# Reading an antibody interface on a helix-turn-helix protein

The target is a helix-turn-helix protein from Pseudomonadota. Its site spans helical surfaces and neighboring loops, mixing hydrophobic patches with charged side chains.

Target sequence: MTPLQYQKKLRLLEARRMIPAQGMKVGSAAYATDYESPSQFSREYARMFGLPPKQDATTGSLALEDDVVKPRG

Starting antibody Fv: VH: EVQLQESGPSLVKPSQTLSLTCSVTGDSITRRLWSWIRKFPGNKLEYMGYIDPDGDTYYHPSLKSRISITRDTSKNQYYLQLNSVTTEDTATYYCARLSLFYWGQGTSVTVSS VL: DIVLTQSPATLSVTPGDSVSLSCRASQSVGSFLHWYQQKSHESPRLLIKYAKLRESGIPSRFSGSGSGTDFTLSINSVETEDFGMYFCQQSRQLPLTFGGGTKLEIK

Predicted structure:
């Protein structure tokens, strides 16, 4: 895994946590992890996690093996 | 290429409102999350909050009753207001873009009679 | 809030020494830990992001390691320009929090 691929994975994992755990909007999570556009973020997110970020957040499929996120209320 | 510059008074009296401006060049404040951070005497850093592209805010829970972050998109500026200050609010205040990889130079604010 | 505890508070060294600075988190932050340098009268400068990724333009003598709760910033062969404050910062959750810092000073 190249350093750029590693950073990309971590940015997506970081953003995935922010949406449900912090109540952060999808577009804001993209910007908080330095994506230039929410649409680029959504495509890369879906490629990595299998779902677009908005759909992933609403289905409760955000628990990761190394990073457990609990739904808010 | 993005540059952030803080401005405002260096001295504020207790019980008054601290008001600071962050002027941004090289990026639009409508596309990112724009933050305020402060550093107290003794080098303790505190994240204060952000404003998002829709104008919605996040505030540190300990400041939520006193803080307001606003913006003027026509001037590409965003603002910090901190009400009812005490000497404990004496700090260097920074504006920054979240993910905190771009910071302003900081502005020193003393709260004193 | 996630508390980041840095140690030692002060590290006195001679140029040419190799040093390690510790950051310990009160709960796991995964790899969402970043290191900054701050010299007197300057803003923080990003050194290492995501525990181990050196920022562009940062000398290779700086390296980061760790995950979860225990993190280390290493400086191999300290140079005179390296003296100053060093902070860790977590981005796992809001509010973002910073360590109390380690002052690297000349012996």
């Amino acid at each position: 895994m190249t350093p750029l691929q590693y950073q990309k994975k971590l940015r997506l994992l970081e953003a995935r946590r922010m949406i449900p755990a912090q109540g952060m909007k999808v577009g804001s999570a993209a910007y908080a992890t330095d994506y230039e556009s929410p649409s680029q973020f959504s495509r890369e997110y879906a490629r990595m996690f299998g779902l677009p970020p908005k759909q992933d957040a609403t289905t409760g499929s955000l628990a990761l093996e190394d990073d457990v996120v609990k739904p808010r209320g | 290429e993005v540059q952030l510059q803080e401005s405002g008074p260096s001295l504020v009296k207790p019980s008054q409102t601290l008001s600071l401006t962050c002027s941004v060049t090289g990026d639009s404040i409508t596309r990112r999350l724009w933050s305020w951070i402060r550093k107290f005497p003794g080098n303790k850093l505190e994240y204060m909050g952000y404003i998002d592209p829709d104008g919605d805010t996040y505030y540190h829970p300990s400041l939520k009753s006193r803080i307001s972050i606003t913006r003027d998109t026509s001037k590409n500026q965003y603002y910090l207001q901190l009400n009812s200050v005490t000497t404990e609010d004496t700090a260097t205040y920074y504006c920054a873009r979240l993910s905190l990889f771009y910071w302003g130079q900081g502005t020193s604010v003393t709260v004193s009679s | 809030d996630i508390v980041l505890t840095q140690s030692p508070a002060t590290l006195s060294v001679t140029p040419g020494d190799s040093v390690s600075l510790s950051c310990r988190a009160s709960q796991s932050v995964g790899s969402f830990l970043h290191w900054y340098q701050q010299k007197s009268h300057e803003s923080p400068r990003l050194l290492i992001k995501y525990a181990k990724l050196r920022e562009s333009g940062i000398p290779s003598r700086f390296s980061g390691s760790g995950s979860g709760t225990d993190f280390t910033l290493s400086i191999n062969s300290v140079e005179t320009e390296d003296f100053g404050m060093y902070f860790c910062q977590q981005s796992r959750q809001l509010p973002l929090t910073f360590g109390g810092g380690t002052k690297l000073e000349i012996k």

Numbering runs sequentially along each chain. Binder residues are labelled heavy or light, and all others belong to the target. All structures and binding outcomes are computed, not measured. Each step makes substitutions in the template, the best design so far.

## Contacts across both chains

Step 1. How would binding shift if the binder took on heavy L33F, heavy S99G and light Y50H?

Prediction: It would likely weaken. In the template, heavy L33 rests on M24, S28 and A32, heavy S99 hydrogen-bonds to D34, and light Y50 lies against Q7, L10, R11 and E14, hydrogen-bonding to the last. The variant cannot be placed reliably, so the cause is unclear.

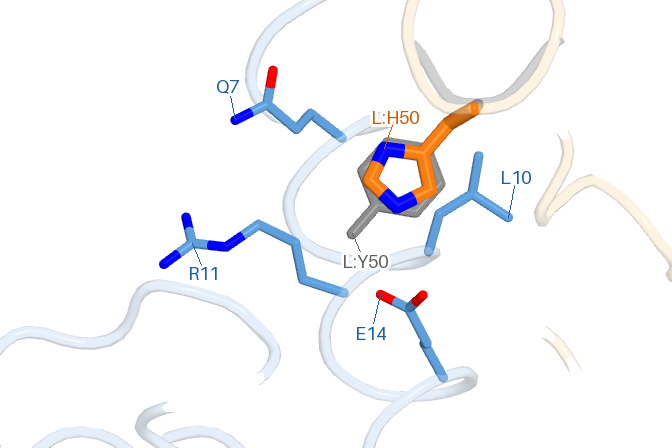
Light Y50H is overlaid on the template's pose near target Q7, L10, R11 and E14, with the old side chain gray, the new one orange and target residues blue. Dashes in these pictures mark polar contacts in a single prediction; a bond that most other predictions lack is treated as absent in the text.

Step 2. Would ordering heavy R32E, D52F and F101Y give me a better binder?

Prediction: No, a roughly equivalent one in a different pose, so the template stays. Heavy position 32 trades a salt bridge with E36 for one with R17, matching its reversed charge. Heavy F52 gives up the K25 salt bridge and lies against Y6, K9 and L13. Heavy Y101 makes no lasting contact.

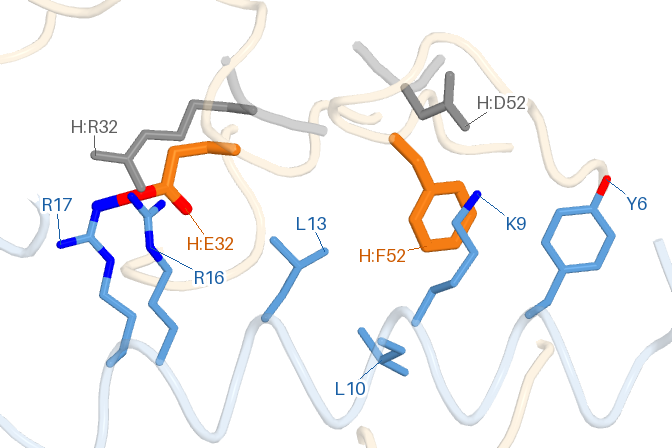
Heavy R32E and D52F appear near target Y6, K9, L13 and R17, with the old binder overlaid on the new pose.

Step 3. If heavy F101S, light L53M and light R92Y were made, would binding suffer?

Prediction: No, it would improve, and this variant becomes the template. Light R92 bridged to D67 but sat beside the like-charged R17. Tyrosine keeps the packing on R17 and adds hydrogen bonds to it, plausibly relieving repulsion. Light M53 still touches Y6 and Q7, and heavy S101 has no stable contact. The gain belongs to the combination.

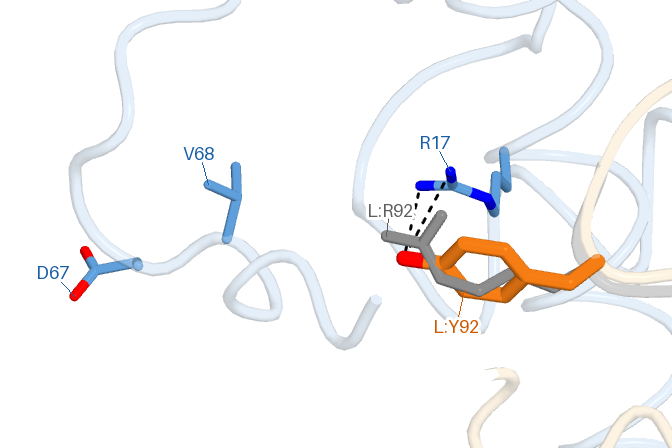
Light R92Y is shown with target R17, D67 and V68.

## Around target S28, A32 and R17

Step 4. Should the heavy L33N and L98Y variant be considered a downgrade from the template?

Prediction: Yes, a downgrade. Heavy N33 hydrogen-bonds to the backbone of S28 but loses the leucine's contact with A32, while heavy Y98 stays on A32. Light L94 also loses its backbone bond to Q22. New polar contacts elsewhere apparently do not compensate.

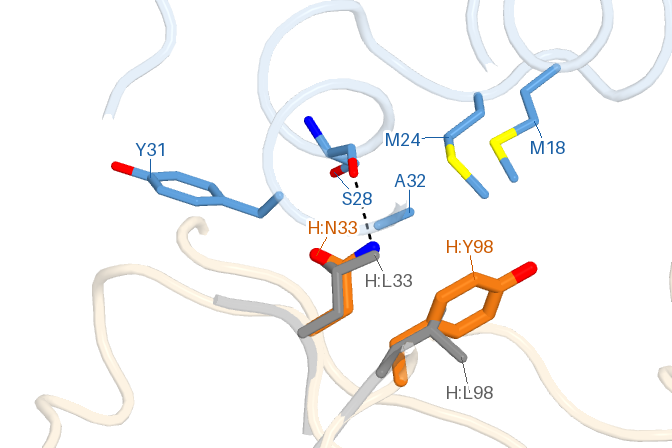
Heavy L33N and L98Y are shown with target M24, S28, Y31 and A32.

Step 5. What would heavy D52T and light Y92T do to binding?

Prediction: They would likely weaken it. Heavy T52 has no charge to pair with K25, and heavy D54 loses its bridge to that lysine too. Light T92 only grazes R17 and M18, giving up the tyrosine's packing and hydrogen bonds. Either loss could matter.

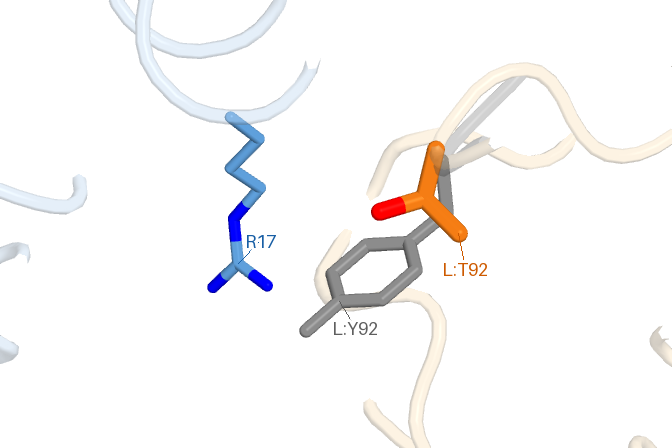
Light Y92T appears beside target R17, with the old binder overlaid on the new pose.

Step 6. Would ordering light S91I and Y92H give me a better binder?

Prediction: No, a worse one. Light H92 preserves the R17 contacts and adds a hydrogen bond to E14. However, light I91 lacks the hydroxyl that bonded to E14, and light Y50 stops packing against that glutamate. A hydrophobic group beside this charge may be the problem.

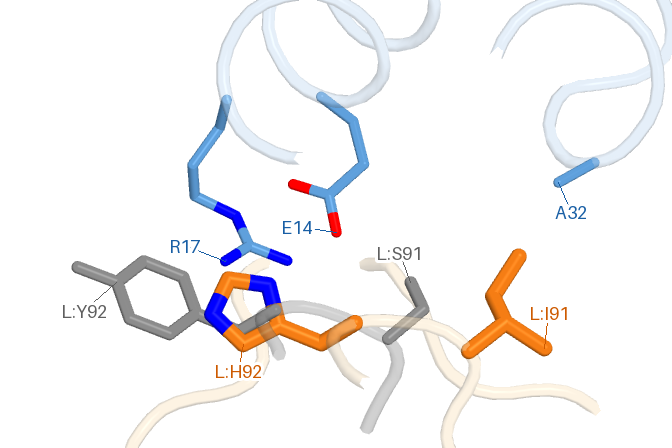
Light Y92H and S91I are shown with target E14, R17 and A32.

## Around target E14, Q22 and Y31

Step 7. If heavy Y50I and light L94M were made, would binding suffer?

Prediction: Yes, severely. In the template, heavy Y50 leans on M24, and light L94 touches Q22 and bonds to it through the backbone. No dependable pose emerges for the variant, so the contacts cannot explain the drop.

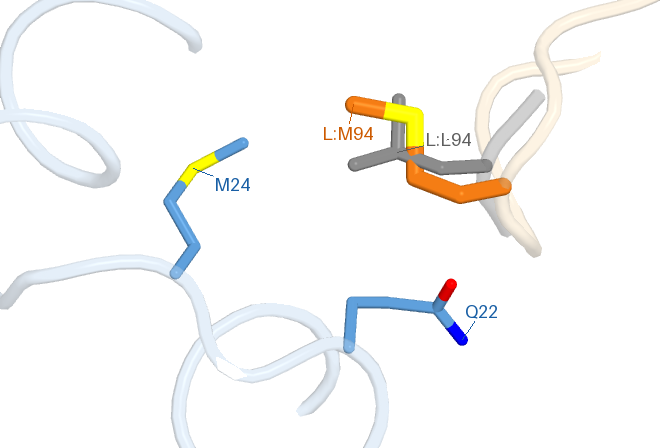
Light L94M is overlaid on the template's pose near target Q22 and M24.

Step 8. Is the light Y50H and L94Y variant a downgrade?

Prediction: Yes, a large one. Light H50 keeps the E14 hydrogen bond and L10 contact but no longer packs against R11 or E14. Light Y94 keeps its backbone bond to Q22 while its packing moves to M24. With those bonds intact, lost packing is a plausible cause, though neither substitution is tested alone.

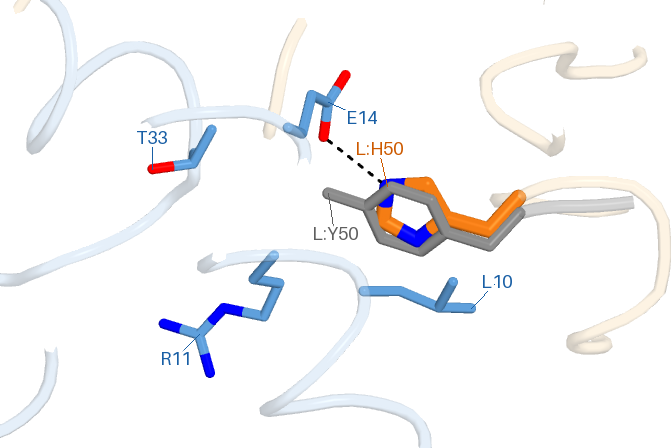
Light Y50H is shown with target L10, R11, E14 and T33.

Step 9. How would binding shift with heavy D56E and light S91Q?

Prediction: It would likely weaken sharply. Both substitutions lengthen a short polar side chain: heavy D56 pairs with K25, and light S91 bonds to E14. The extra reach may spoil the fit, but without a reliable pose this is conjecture.

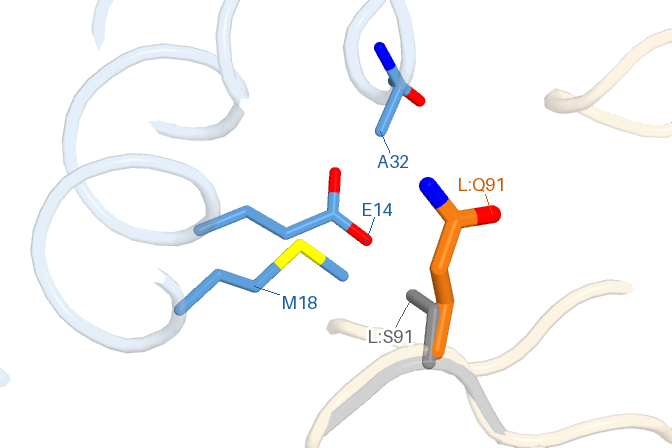
Light S91Q is overlaid on the template's pose near target E14, M18 and A32.

Step 10. Would ordering heavy R31F, heavy R32T and light L94P give me a better binder?

Prediction: No, a much worse one. In the template, heavy R31 only brushes Y31, while heavy R32 lies against it and bonds to the Y35 backbone. Positive charge disappears near D34 and E36, and light P94 stiffens the loop at Q22. The variant's pose is too uncertain to separate these effects.

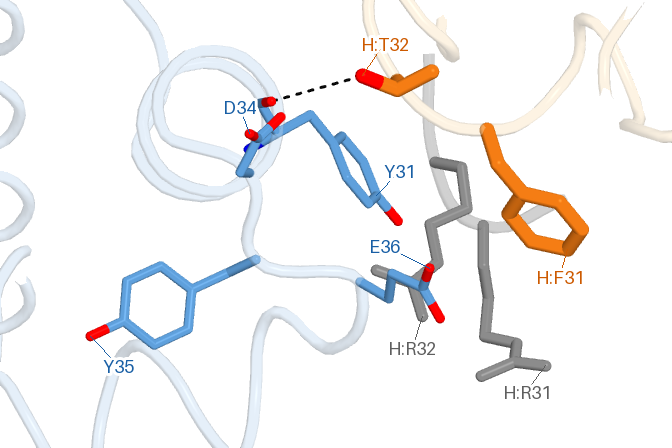
Heavy R32T and R31F are shown with target Y31, D34, Y35 and E36.

Step 11. If light L94S were made, would binding suffer?

Prediction: No, it would improve, and the substitution joins the template. Serine still touches Q22, although the backbone hydrogen bond is lost. Elsewhere, light F32 gains contact with R17, and light K49 forms a salt bridge with D34. A small polar residue here may let the surrounding interface settle more favorably.

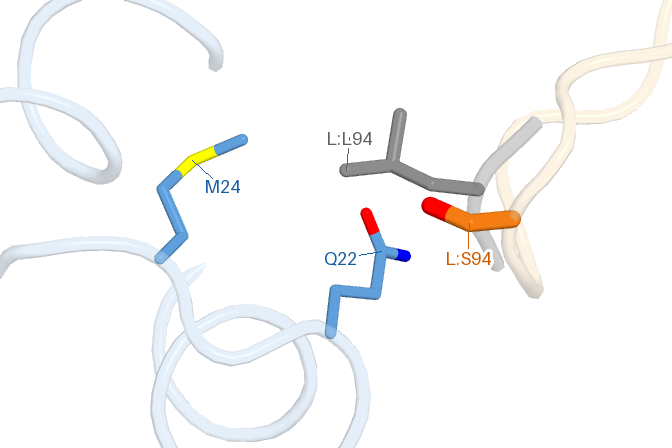
Light L94S is shown with target Q22 and M24.

Step 12. Should heavy L33Y with light S91N count as a downgrade?

Prediction: Yes, a large one. Heavy L33 sits against M24, S28 and A32, where a ring may be too bulky, and light N91 replaces the serine bonded to E14. The variant has no trustworthy pose to show which matters.

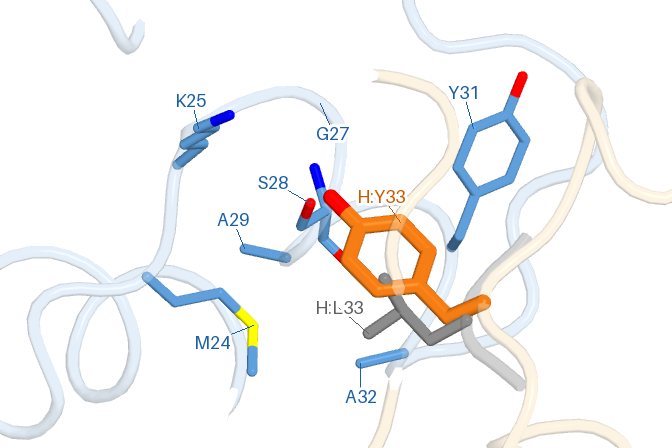
Heavy L33Y is overlaid on the template's pose near target M24, S28, Y31 and A32.

## The light chain along the target's N-terminal helix

Step 13. How would binding shift if the binder took on heavy L98N and light M53F?

Prediction: It would probably strengthen, and both carry forward. By now light M53 touches only P3, whereas phenylalanine covers P3, Y6 and Q7, suggesting that a broad ring suits this surface. Heavy position 98 shifts its contact from A32 to Y31. Hydrogen bonds form from heavy D52 to S28 and from the light Y92 backbone to Q22, while the bonds to Y35 from heavy R32 and to D34 from light K49 disappear.

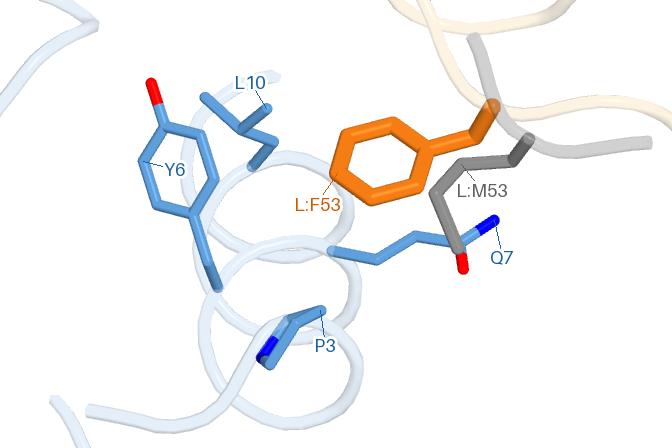
Light M53F is shown with target P3, Y6, Q7 and L10.

Step 14. Would ordering light S31Y and L96W give me a better binder?

Prediction: Yes, a better one, which becomes the template. Light Y31 loses the serine's backbone bond to D67 but spans the hydrophobic L10 and V69. Light L96 had no lasting contact, whereas tryptophan reaches M24 and hydrogen-bonds to Q22. The light S91 backbone also bonds to Q22. Both rings may contribute by filling unused space.

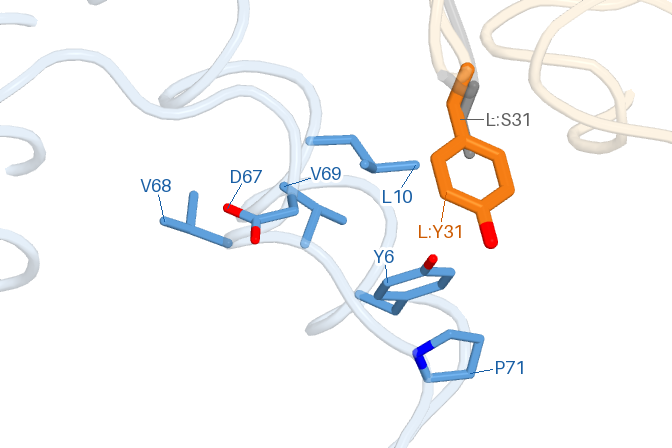
Light S31Y is shown with target L10, D67 and V69.

Step 15. If heavy D52I, heavy D56E and light F53T were made, would binding suffer?

Prediction: Yes, greatly. Heavy I52 touches S28 but loses both the hydrogen bond to it and the K25 salt bridge. Heavy E56, despite keeping its charge, scarcely reaches K25. Light T53 retains Q7 but leaves Y6. The drop probably reflects some combination of these losses.

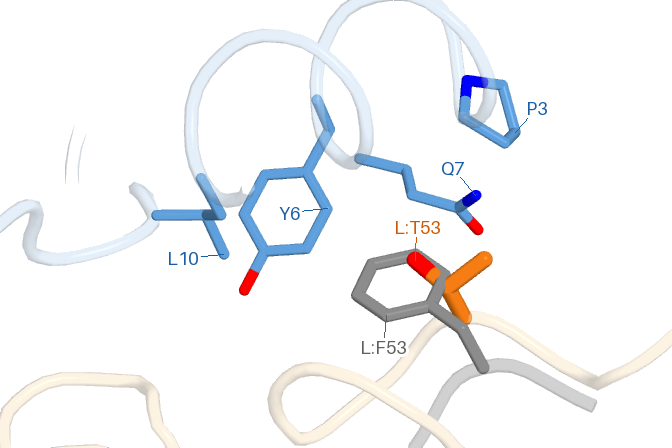
Light F53T is shown with target P3, Y6, Q7 and L10.

## The whole interface

The best design comes from step 14 and is predicted to bind far better than the start, with a confidently modelled interface. It carries heavy L98N and F101S, plus light S31Y, L53F, R92Y, L94S and L96W.

Final sequence: VH: EVQLQESGPSLVKPSQTLSLTCSVTGDSITRRLWSWIRKFPGNKLEYMGYIDPDGDTYYHPSLKSRISITRDTSKNQYYLQLNSVTTEDTATYYCARNSLSYWGQGTSVTVSS VL: DIVLTQSPATLSVTPGDSVSLSCRASQSVGYFLHWYQQKSHESPRLLIKYAKFRESGIPSRFSGSGSGTDFTLSINSVETEDFGMYFCQQSYQSPWTFGGGTKLEIK

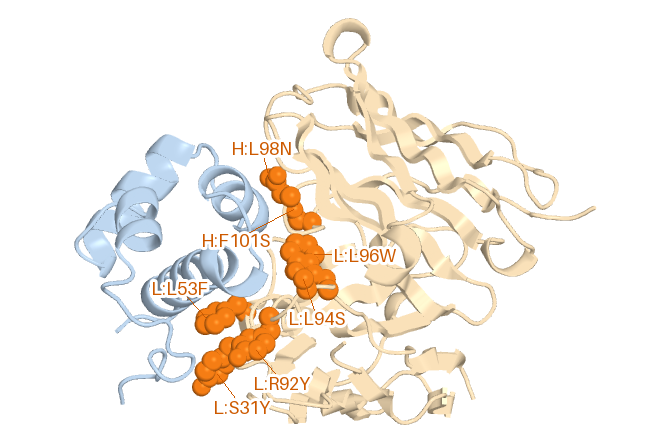
The final complex shows the target in pale blue, the binder in pale orange and the side chains changed from the start as orange spheres.

The predictions favor aromatic light-chain contacts: light F53 on Y6 and Q7, light Y31 on L10 and V69, light F32 on L13 and E14, and light Y50 on L10, R11 and E14. Light Y92 supplies an uncharged partner for R17, and light W96 reaches Q22 and M24. Between these rings, small hydroxyl-bearing residues suit light 91 at E14 and light 94 at Q22.

On the heavy chain, the models favor complementary charge, with aspartates at 52, 54 and 56 around K25 and arginines at 31 and 32 facing E36. Heavy L33 and Y50 provide packing on A32 and M24, respectively, while heavy N98 meets Y31 and heavy S99 bonds to D34.

The predictions argue against enlarging light S91, replacing heavy L33 with a ring or amide, shrinking light Y50 or F53, and disturbing the aspartates around K25 in this pose. Only light L94S is tested alone, so the other preferences are inferred from combined substitutions and modelled contacts.